# A nanobody against the D-alanyl carrier protein of Heyndrickxia ginsengihumi

Target sequence: MEKQEVFNMLAEVCQDDVVVNEPDIDLFEHNLLDSFGIITLLVEIEGRFGISIPITEFTREEWNTPNQIARKLAERE

Starting nanobody, numbered sequentially along the chain: QVQLQESGGGLVQAGGSLRLSCAASGSIDNIVAMGWYRQAPGKEREFVATISEDGEKLYADSVKGRFTISRDNAKNTVYLQMNSLKPEDTAVYYCAVFVEGPDGSTFFDGYWGQGTQVTVSS

The predicted pose of the binder on its target:
């Protein structure tokens, strides 16, 4: 299912499996995702899921947990 | 405000090379990354390559091994060396610059150039 694929992708980008085990962890407060990591993530999202997200839509308030990212991607499918 | 000046596009035969340049000026103190996207007729804009301030590079799979991104931090200029060009590389190439947002609530302000045409003939 797409949710688990999103978490696996995030674990690769963040280089930490905590994102699979704690899907409500704040990726930015815990330094799991930095500015270049965001660019990497958006490229991976397009490559894996065919979803193009303008980088200016990616905000700390709405995209800060694995669950939020998965929900945002599901909305765009 | 960021101004972008792109150059280096043109017509080239398959197997040839081109080098694109994009210089950024204006409010550029917090550049996080610079890069290139492209858009072929009838297709959506797609990622080509980015380079971070620290020199970390990312490429689309379709261009790995053929394209090289680099930057000159003193001039705030990004380059795309395109080798072994194929007709499928024909597109308008857009420079993209990403700066950190003012307070961290929005990560990036993104700026785009007007684009430069690259045409690869067989």
């Amino acid at each position: 299912m797409e949710k688990q694929e999103v978490f696996n992708m995030l674990a690769e980008v963040c280089q930490d499996d905590v994102v699979v085990n704690e899907p409500d962890i704040d990726l930015f407060e815990h330094n799991l995702l930095d500015s270049f990591g965001i660019i990497t993530l958006l490229v991976e999202i397009e490559g894996r899921f065919g979803i193009s997200i303008p980088i200016t839509e990616f905000t700390r308030e709405e995209w800060n947990t694995p669950n939020q990212i998965a929900r945002k991607l599901a909305e765009r499918e | 405000q960021v101004q972008l000046q792109e150059s280096g596009g043109g017509l080239v035969q398959a197997g040839g090379s081109l080098r694109l340049s994009c210089a950024a000026s204006g409010s550029i103190d917090n550049i996080v990354a610079m890069g290139w996207y492209r858009q072929a007729p009838g297709k959506e804009r797609e990622f080509v390559a980015t380079i971070s301030e620290d020199g970390e590079k990312l490429y689309a799979d379709s261009v790995k091994g053929r394209f090289t991104i680099s930057r000159d931090n003193a001039k705030n200029t990004v380059y795309l060396q395109m080798n072994s060009l194929k007709p499928e590389d024909t597109a308008v190439y857009y420079c993209a610059v990403f700066v950190e947002g003012p307070d961290g609530s929005t990560f990036f302000d993104g700026y785009w150039g007007q684009g430069t045409q690259v045409t690869v003939s067989s």

All structures and binding outcomes described here were computed rather than measured.

## p.Ser52Met/p.Phe107Tyr

The starting nanobody served as the reference. Its Ser52, in CDR2, lay against target Phe36, and Phe107, in CDR3, against target Ile38. The mutant was less likely to bind, by the model, and could not be placed reliably. Either methionine's bulk or tyrosine's hydroxyl may have been responsible.

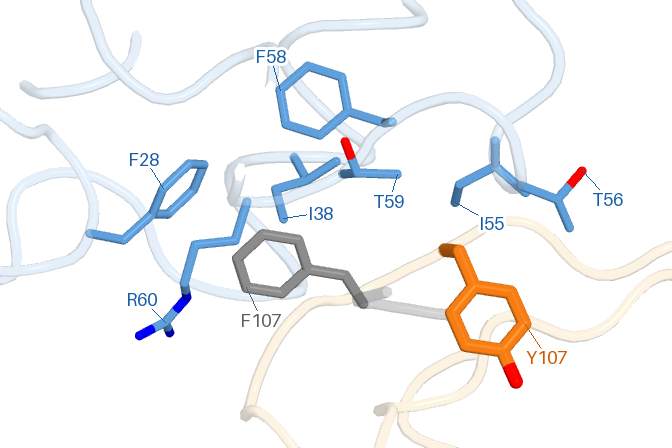
p.Phe107Tyr overlaid on the earlier pose near target Ile38, Thr56 and Thr59, with the old side chain gray, the new one orange and target residues blue. Here and below, any dashes link polar atoms that lie close in one sampled model; some don't hold up in repeat predictions, and the text doesn't count them.

## p.Ser52Gln/p.Glu56Thr

Binder Ser52 and Glu56, both in CDR2, touched target Phe36. The predicted effect of replacing them was negative. No dependable pose emerged, perhaps because glutamine crowded the ring or the shorter threonine left it exposed.

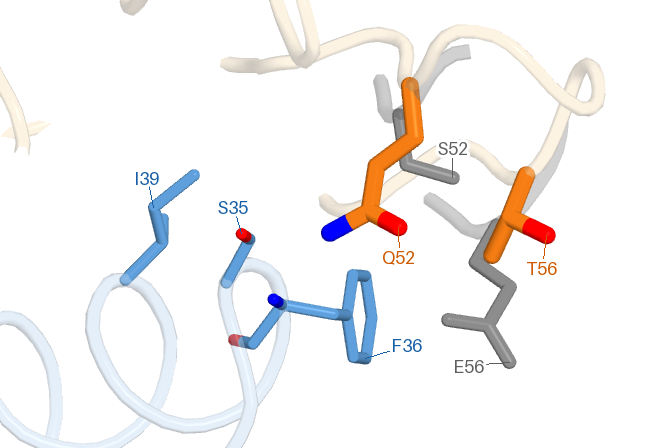
p.Ser52Gln/p.Glu56Thr near target Ser35, Phe36 and Ile39.

## p.Leu58Phe

Binder Leu58, in CDR2, rested on Thr40 and Val43 of a target helix. Phenylalanine proved inferior by the score. The binding mode became uncertain, so no contacts were available to explain why the ring fared poorly in this background.

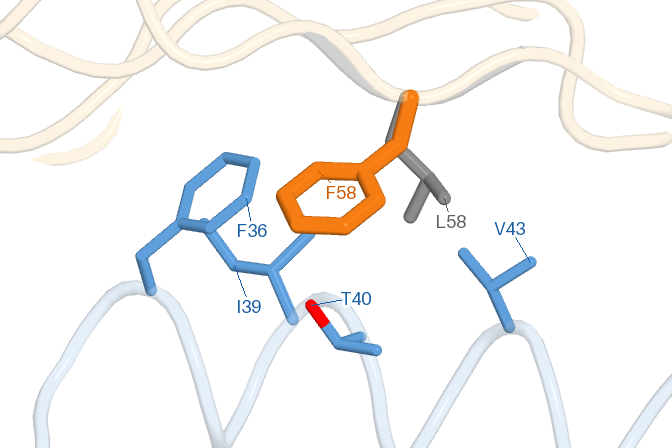
p.Leu58Phe overlaid on the earlier pose beside target Thr40 and Val43.

## p.Leu58Tyr/p.Phe108Trp

Binder Leu58 covered target Thr40 and Val43, while Phe108, in CDR3, met target Ser35, Ile38 and Ile55. Enlarging both was predicted to be harmful. The model found no convincing arrangement, and either larger ring might have hindered a close fit.

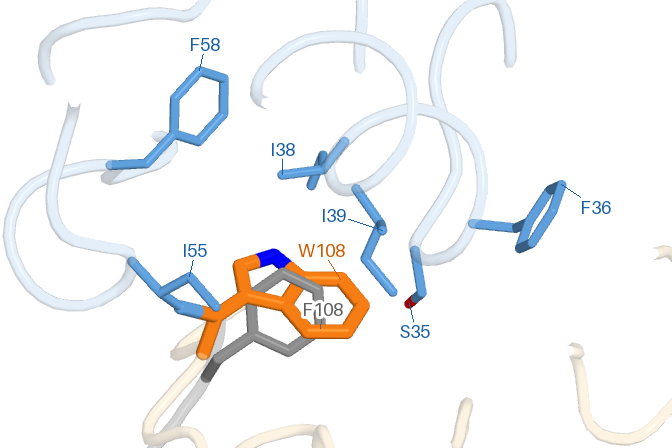
p.Phe108Trp near target Ser35, Ile38, Ile39 and Ile55.

## p.Thr50Lys

Binder Thr50, in CDR2, only grazed target Phe36 and Ile39. With lysine, the model judged binding less likely and left the pose unresolved. A long, charged side chain was probably costly to bury beside these hydrophobic residues.

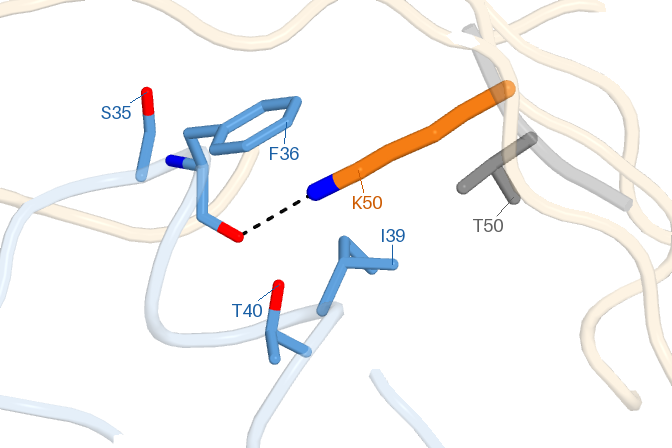
p.Thr50Lys near target Phe36 and Ile39.

## p.Phe108Leu

The ring of binder Phe108 sat against target Ser35, Ile38 and Ile55. The predicted effect was positive, and this mutant became the reference. Leucine kept those partners and added target Ile39, suggesting that a compact, branched side chain nested better among the isoleucines.

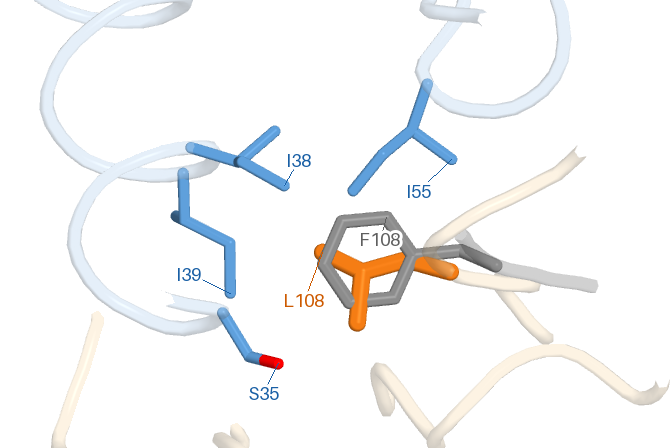
p.Phe108Leu among target Ser35, Ile38, Ile39 and Ile55.

## p.Ile51Asn/p.Leu108Phe

Binder Ile51, in CDR2, had marginal contact with target Phe36, and Leu108 lay among target Ser35, Ile38, Ile39 and Ile55. The mutant was far inferior by the score and had no reliable pose. Restoring phenylalanine presumably surrendered leucine's advantage, and asparagine may also have unsettled CDR2.

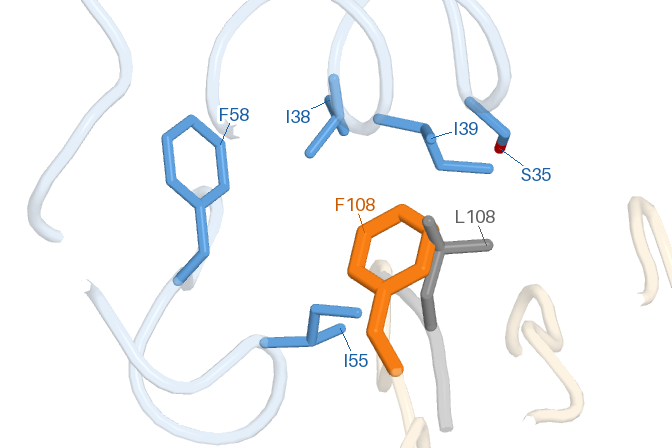
p.Leu108Phe near target Ile38, Ile39 and Ile55.

## p.Glu56Arg/p.Leu58Phe

Binder Glu56 leaned on target Phe36, and Leu58 on target Thr40 and Val43. Together the changes were predicted to be helpful, and both entered the reference. Arg56 retained Phe36 and formed a salt bridge with target Asp34, while the new ring extended to target Glu44. Binder Thr50 settled against Phe36, and the backbone hydrogen bond to target Arg60 passed from binder Ser105 to Thr106.

Charge complementarity was a plausible source of the gain. Phenylalanine at 58 had been unfavorable alone, so its value here may have depended on Arg56 or Leu108.

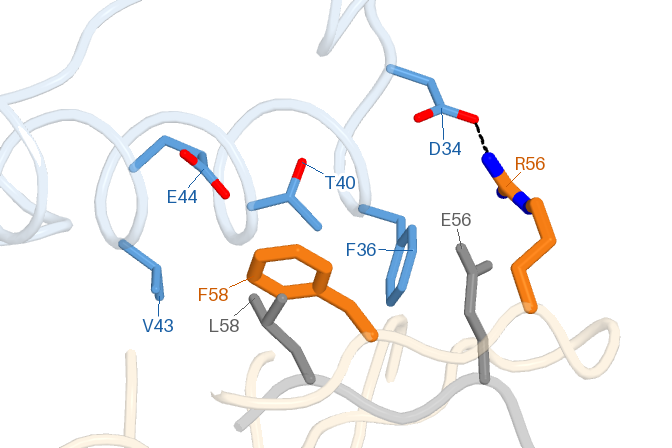
p.Glu56Arg/p.Leu58Phe with target Asp34, Phe36, Thr40, Val43 and Glu44.

## p.Thr50Leu/p.Ser52Thr

Binder Thr50 and Ser52 both bordered target Phe36. Their replacement had a strongly negative predicted effect. Thr52 stayed on the ring, but Leu50 met target Ile39 instead, and the Asp34 salt bridge, the Glu44 contact and the Arg60 backbone bond all disappeared. The added bulk seemed to have shifted the binder, at a cost that new contacts with Phe36 did not repay.

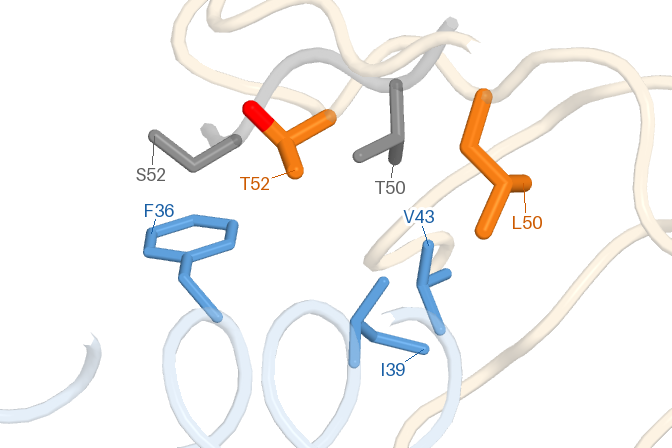
p.Thr50Leu/p.Ser52Thr near target Phe36, Ile39 and Val43.

## p.Lys57Met

Binder Lys57, in CDR2, scarcely reached target Phe36. Methionine was predicted to be harmless but offered no advantage, and the reference stood. It remained just as peripheral, suggesting that the charge here mattered little.

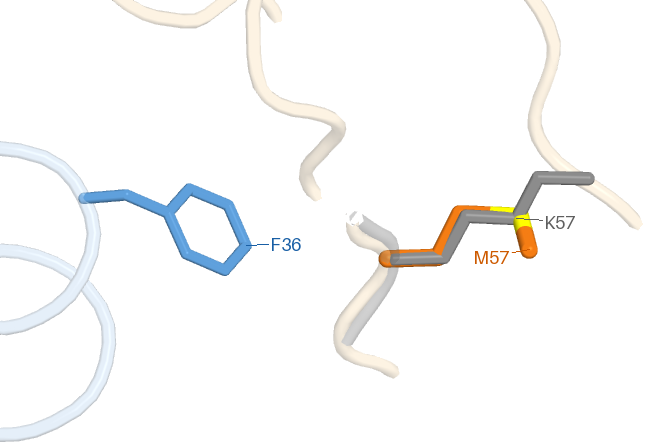
p.Lys57Met near target Phe36.

## p.Phe107Pro/p.Gly110Ala

In the reference's CDR3, Phe107 only brushed target Thr56, Phe58 and Thr59, and Gly110 skirted target Ile55. The mutant was more likely to bind, by the model, and both changes were carried forward. Pro107 fitted against Thr56 and Thr59, whereas Ala110 stayed at the margin. Binder Thr106 now lay against target Arg60, exchanging its backbone-to-backbone hydrogen bond for a side-chain bond to that backbone, and binder Ala33 met target Phe36. Both changes restrict backbone freedom, so either could have steadied the loop.

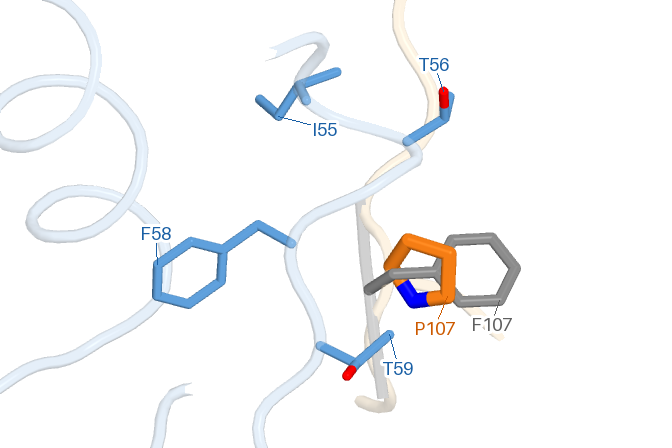
p.Phe107Pro beside target Thr56, Phe58 and Thr59.

## p.Ile51Thr/p.Glu100Ser

Binder Ile51 hardly touched target Phe36, while Glu100, in CDR3, contacted and hydrogen-bonded to target Ser35. The predicted effect was neutral, and neither change was kept. Thr51 remained marginal and Ser100 had no lasting partner. The lost bond was apparently dispensable, unless the two changes offset each other.

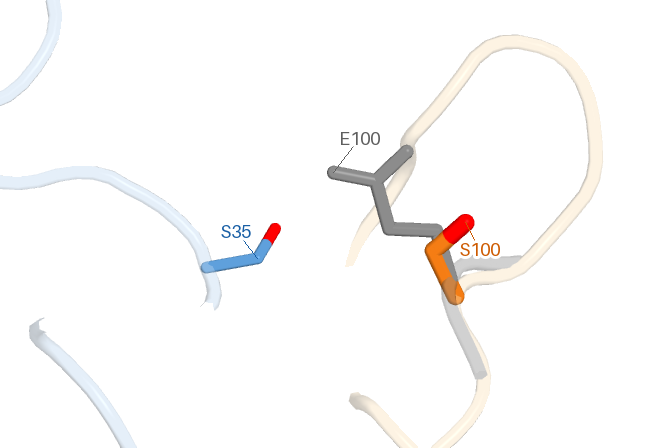
p.Glu100Ser near target Ser35.

## p.Arg56Lys/p.Leu108Met

Binder Arg56 engaged target Asp34 and Phe36, and Leu108 touched target Ser35, Ile38, Ile39 and Ile55. By the score, this pair was inferior to the reference. Lysine preserved both of arginine's interactions, but methionine missed Ile39. That gap may explain the decline, although lysine also lacks arginine's flat guanidinium group.

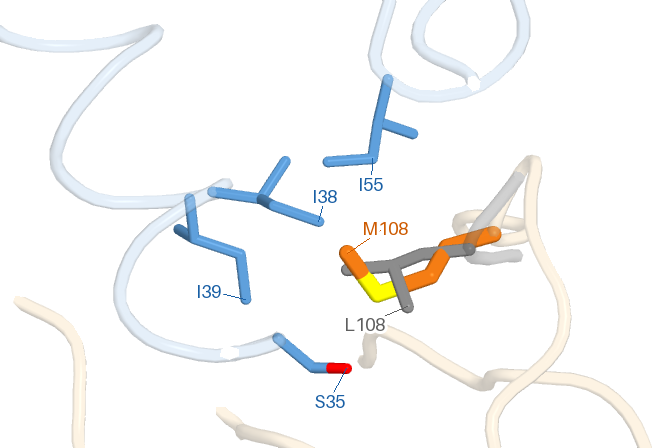
p.Leu108Met among target Ser35, Ile38, Ile39 and Ile55.

## p.Arg56Met

Binder Arg56 paired with target Asp34 while lying against target Phe36. Methionine made binding much less likely, by the model. It still touched Phe36, but the salt bridge was gone and CDR3 contacts rearranged, with Glu100 and Thr106 losing their hydrogen bonds as Ser105 formed others. This single change suggested that hydrophobic contact could not substitute for the positive charge.

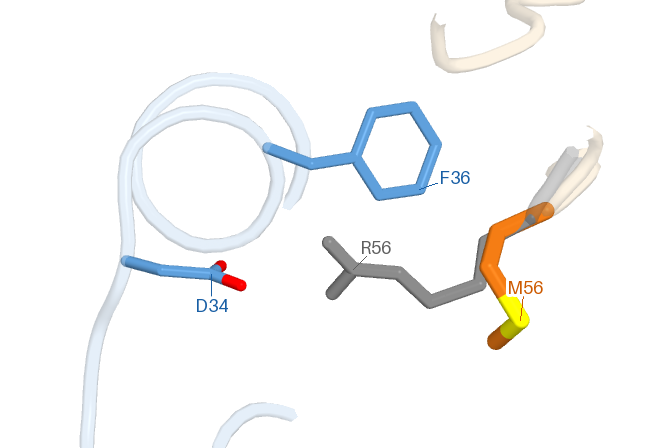
p.Arg56Met beside target Asp34 and Phe36.

## p.Ser52Ile/p.Phe98Gln

Binder Ser52 adjoined target Phe36, and Phe98, in CDR3, covered target Ile39 and Ile55. The combination was predicted to be very harmful. No trustworthy pose remained. Isoleucine may have crowded Phe36, and polar glutamine probably made a poor cover for the target's isoleucines, but their effects could not be separated.

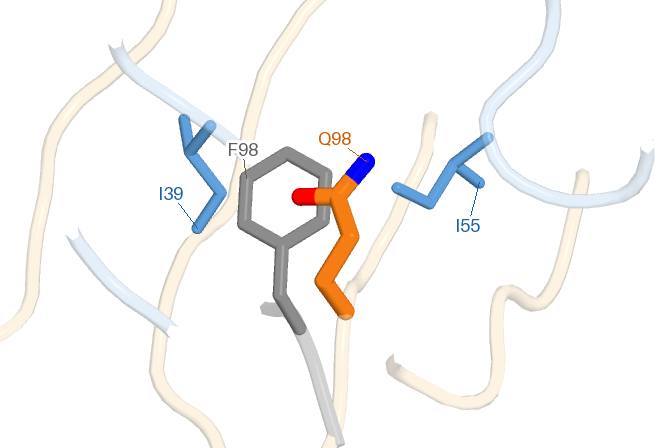
p.Phe98Gln near target Ile39 and Ile55.

## p.Thr106Ser

Binder Thr106, in CDR3, touched target Thr59 and Arg60 and hydrogen-bonded to the latter's backbone. Serine left the score essentially unchanged and was not adopted. It held no persistent contact, and binder Ala33 left target Phe36, but a new salt bridge between binder Glu100 and target Arg60 may have compensated.

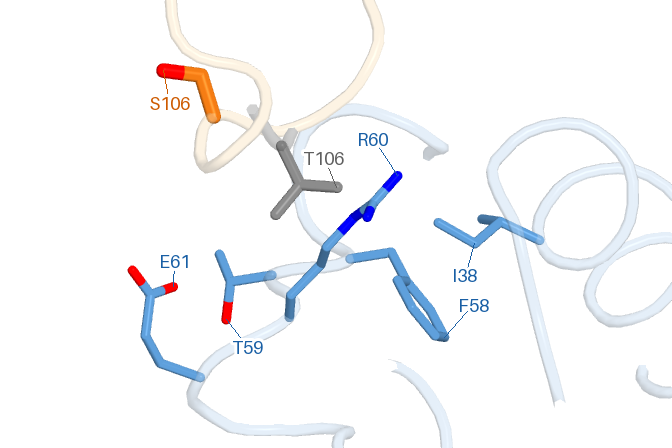
p.Thr106Ser near target Thr59, Arg60 and Glu61.

## The resulting design and the target's preferences

The best design carried p.Glu56Arg/p.Leu58Phe/p.Phe107Pro/p.Phe108Leu/p.Gly110Ala. It was far superior to the start by the score, and its interface was modelled with confidence.

Final sequence: QVQLQESGGGLVQAGGSLRLSCAASGSIDNIVAMGWYRQAPGKEREFVATISEDGRKFYADSVKGRFTISRDNAKNTVYLQMNSLKPEDTAVYYCAVFVEGPDGSTPLDAYWGQGTQVTVSS

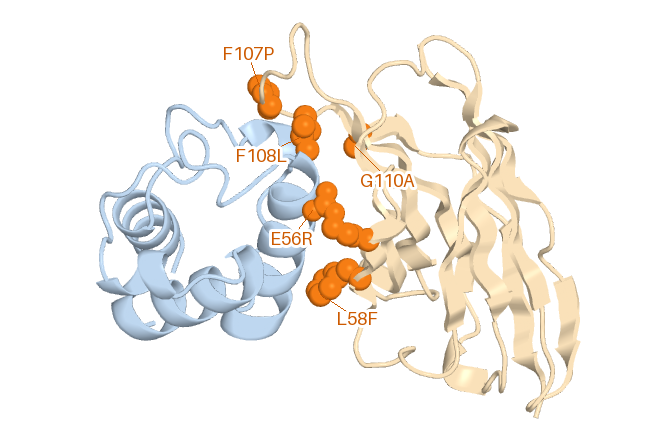
The whole final complex, with the target pale blue, the binder pale orange and side chains differing from the start as orange spheres.

The predictions favored close hydrophobic contact along the target helix from Ser35 to Glu44, with a positive charge beside it. The best-supported choices were binder Arg56, reaching target Asp34 and Phe36, and binder Leu108, fitting among target Ile38, Ile39 and Ile55. Binder Phe98 covered the same hydrophobic patch, and framework Phe47 met target Val43. Binder Phe58 on that helix and Pro107 against target Thr56 and Thr59, accompanied by Ala110, were favored only in combinations.

Around target Phe36, the model preferred small residues at binder positions 50 and 52. Every mutant that enlarged either fared worse, although Ser52 was never changed alone. Binder positions 57, 100 and 106 appeared more tolerant. The predictions argued against removing the positive charge at 56, placing an aromatic ring at 108, or introducing lysine at 50 and, less certainly, a polar residue at 98.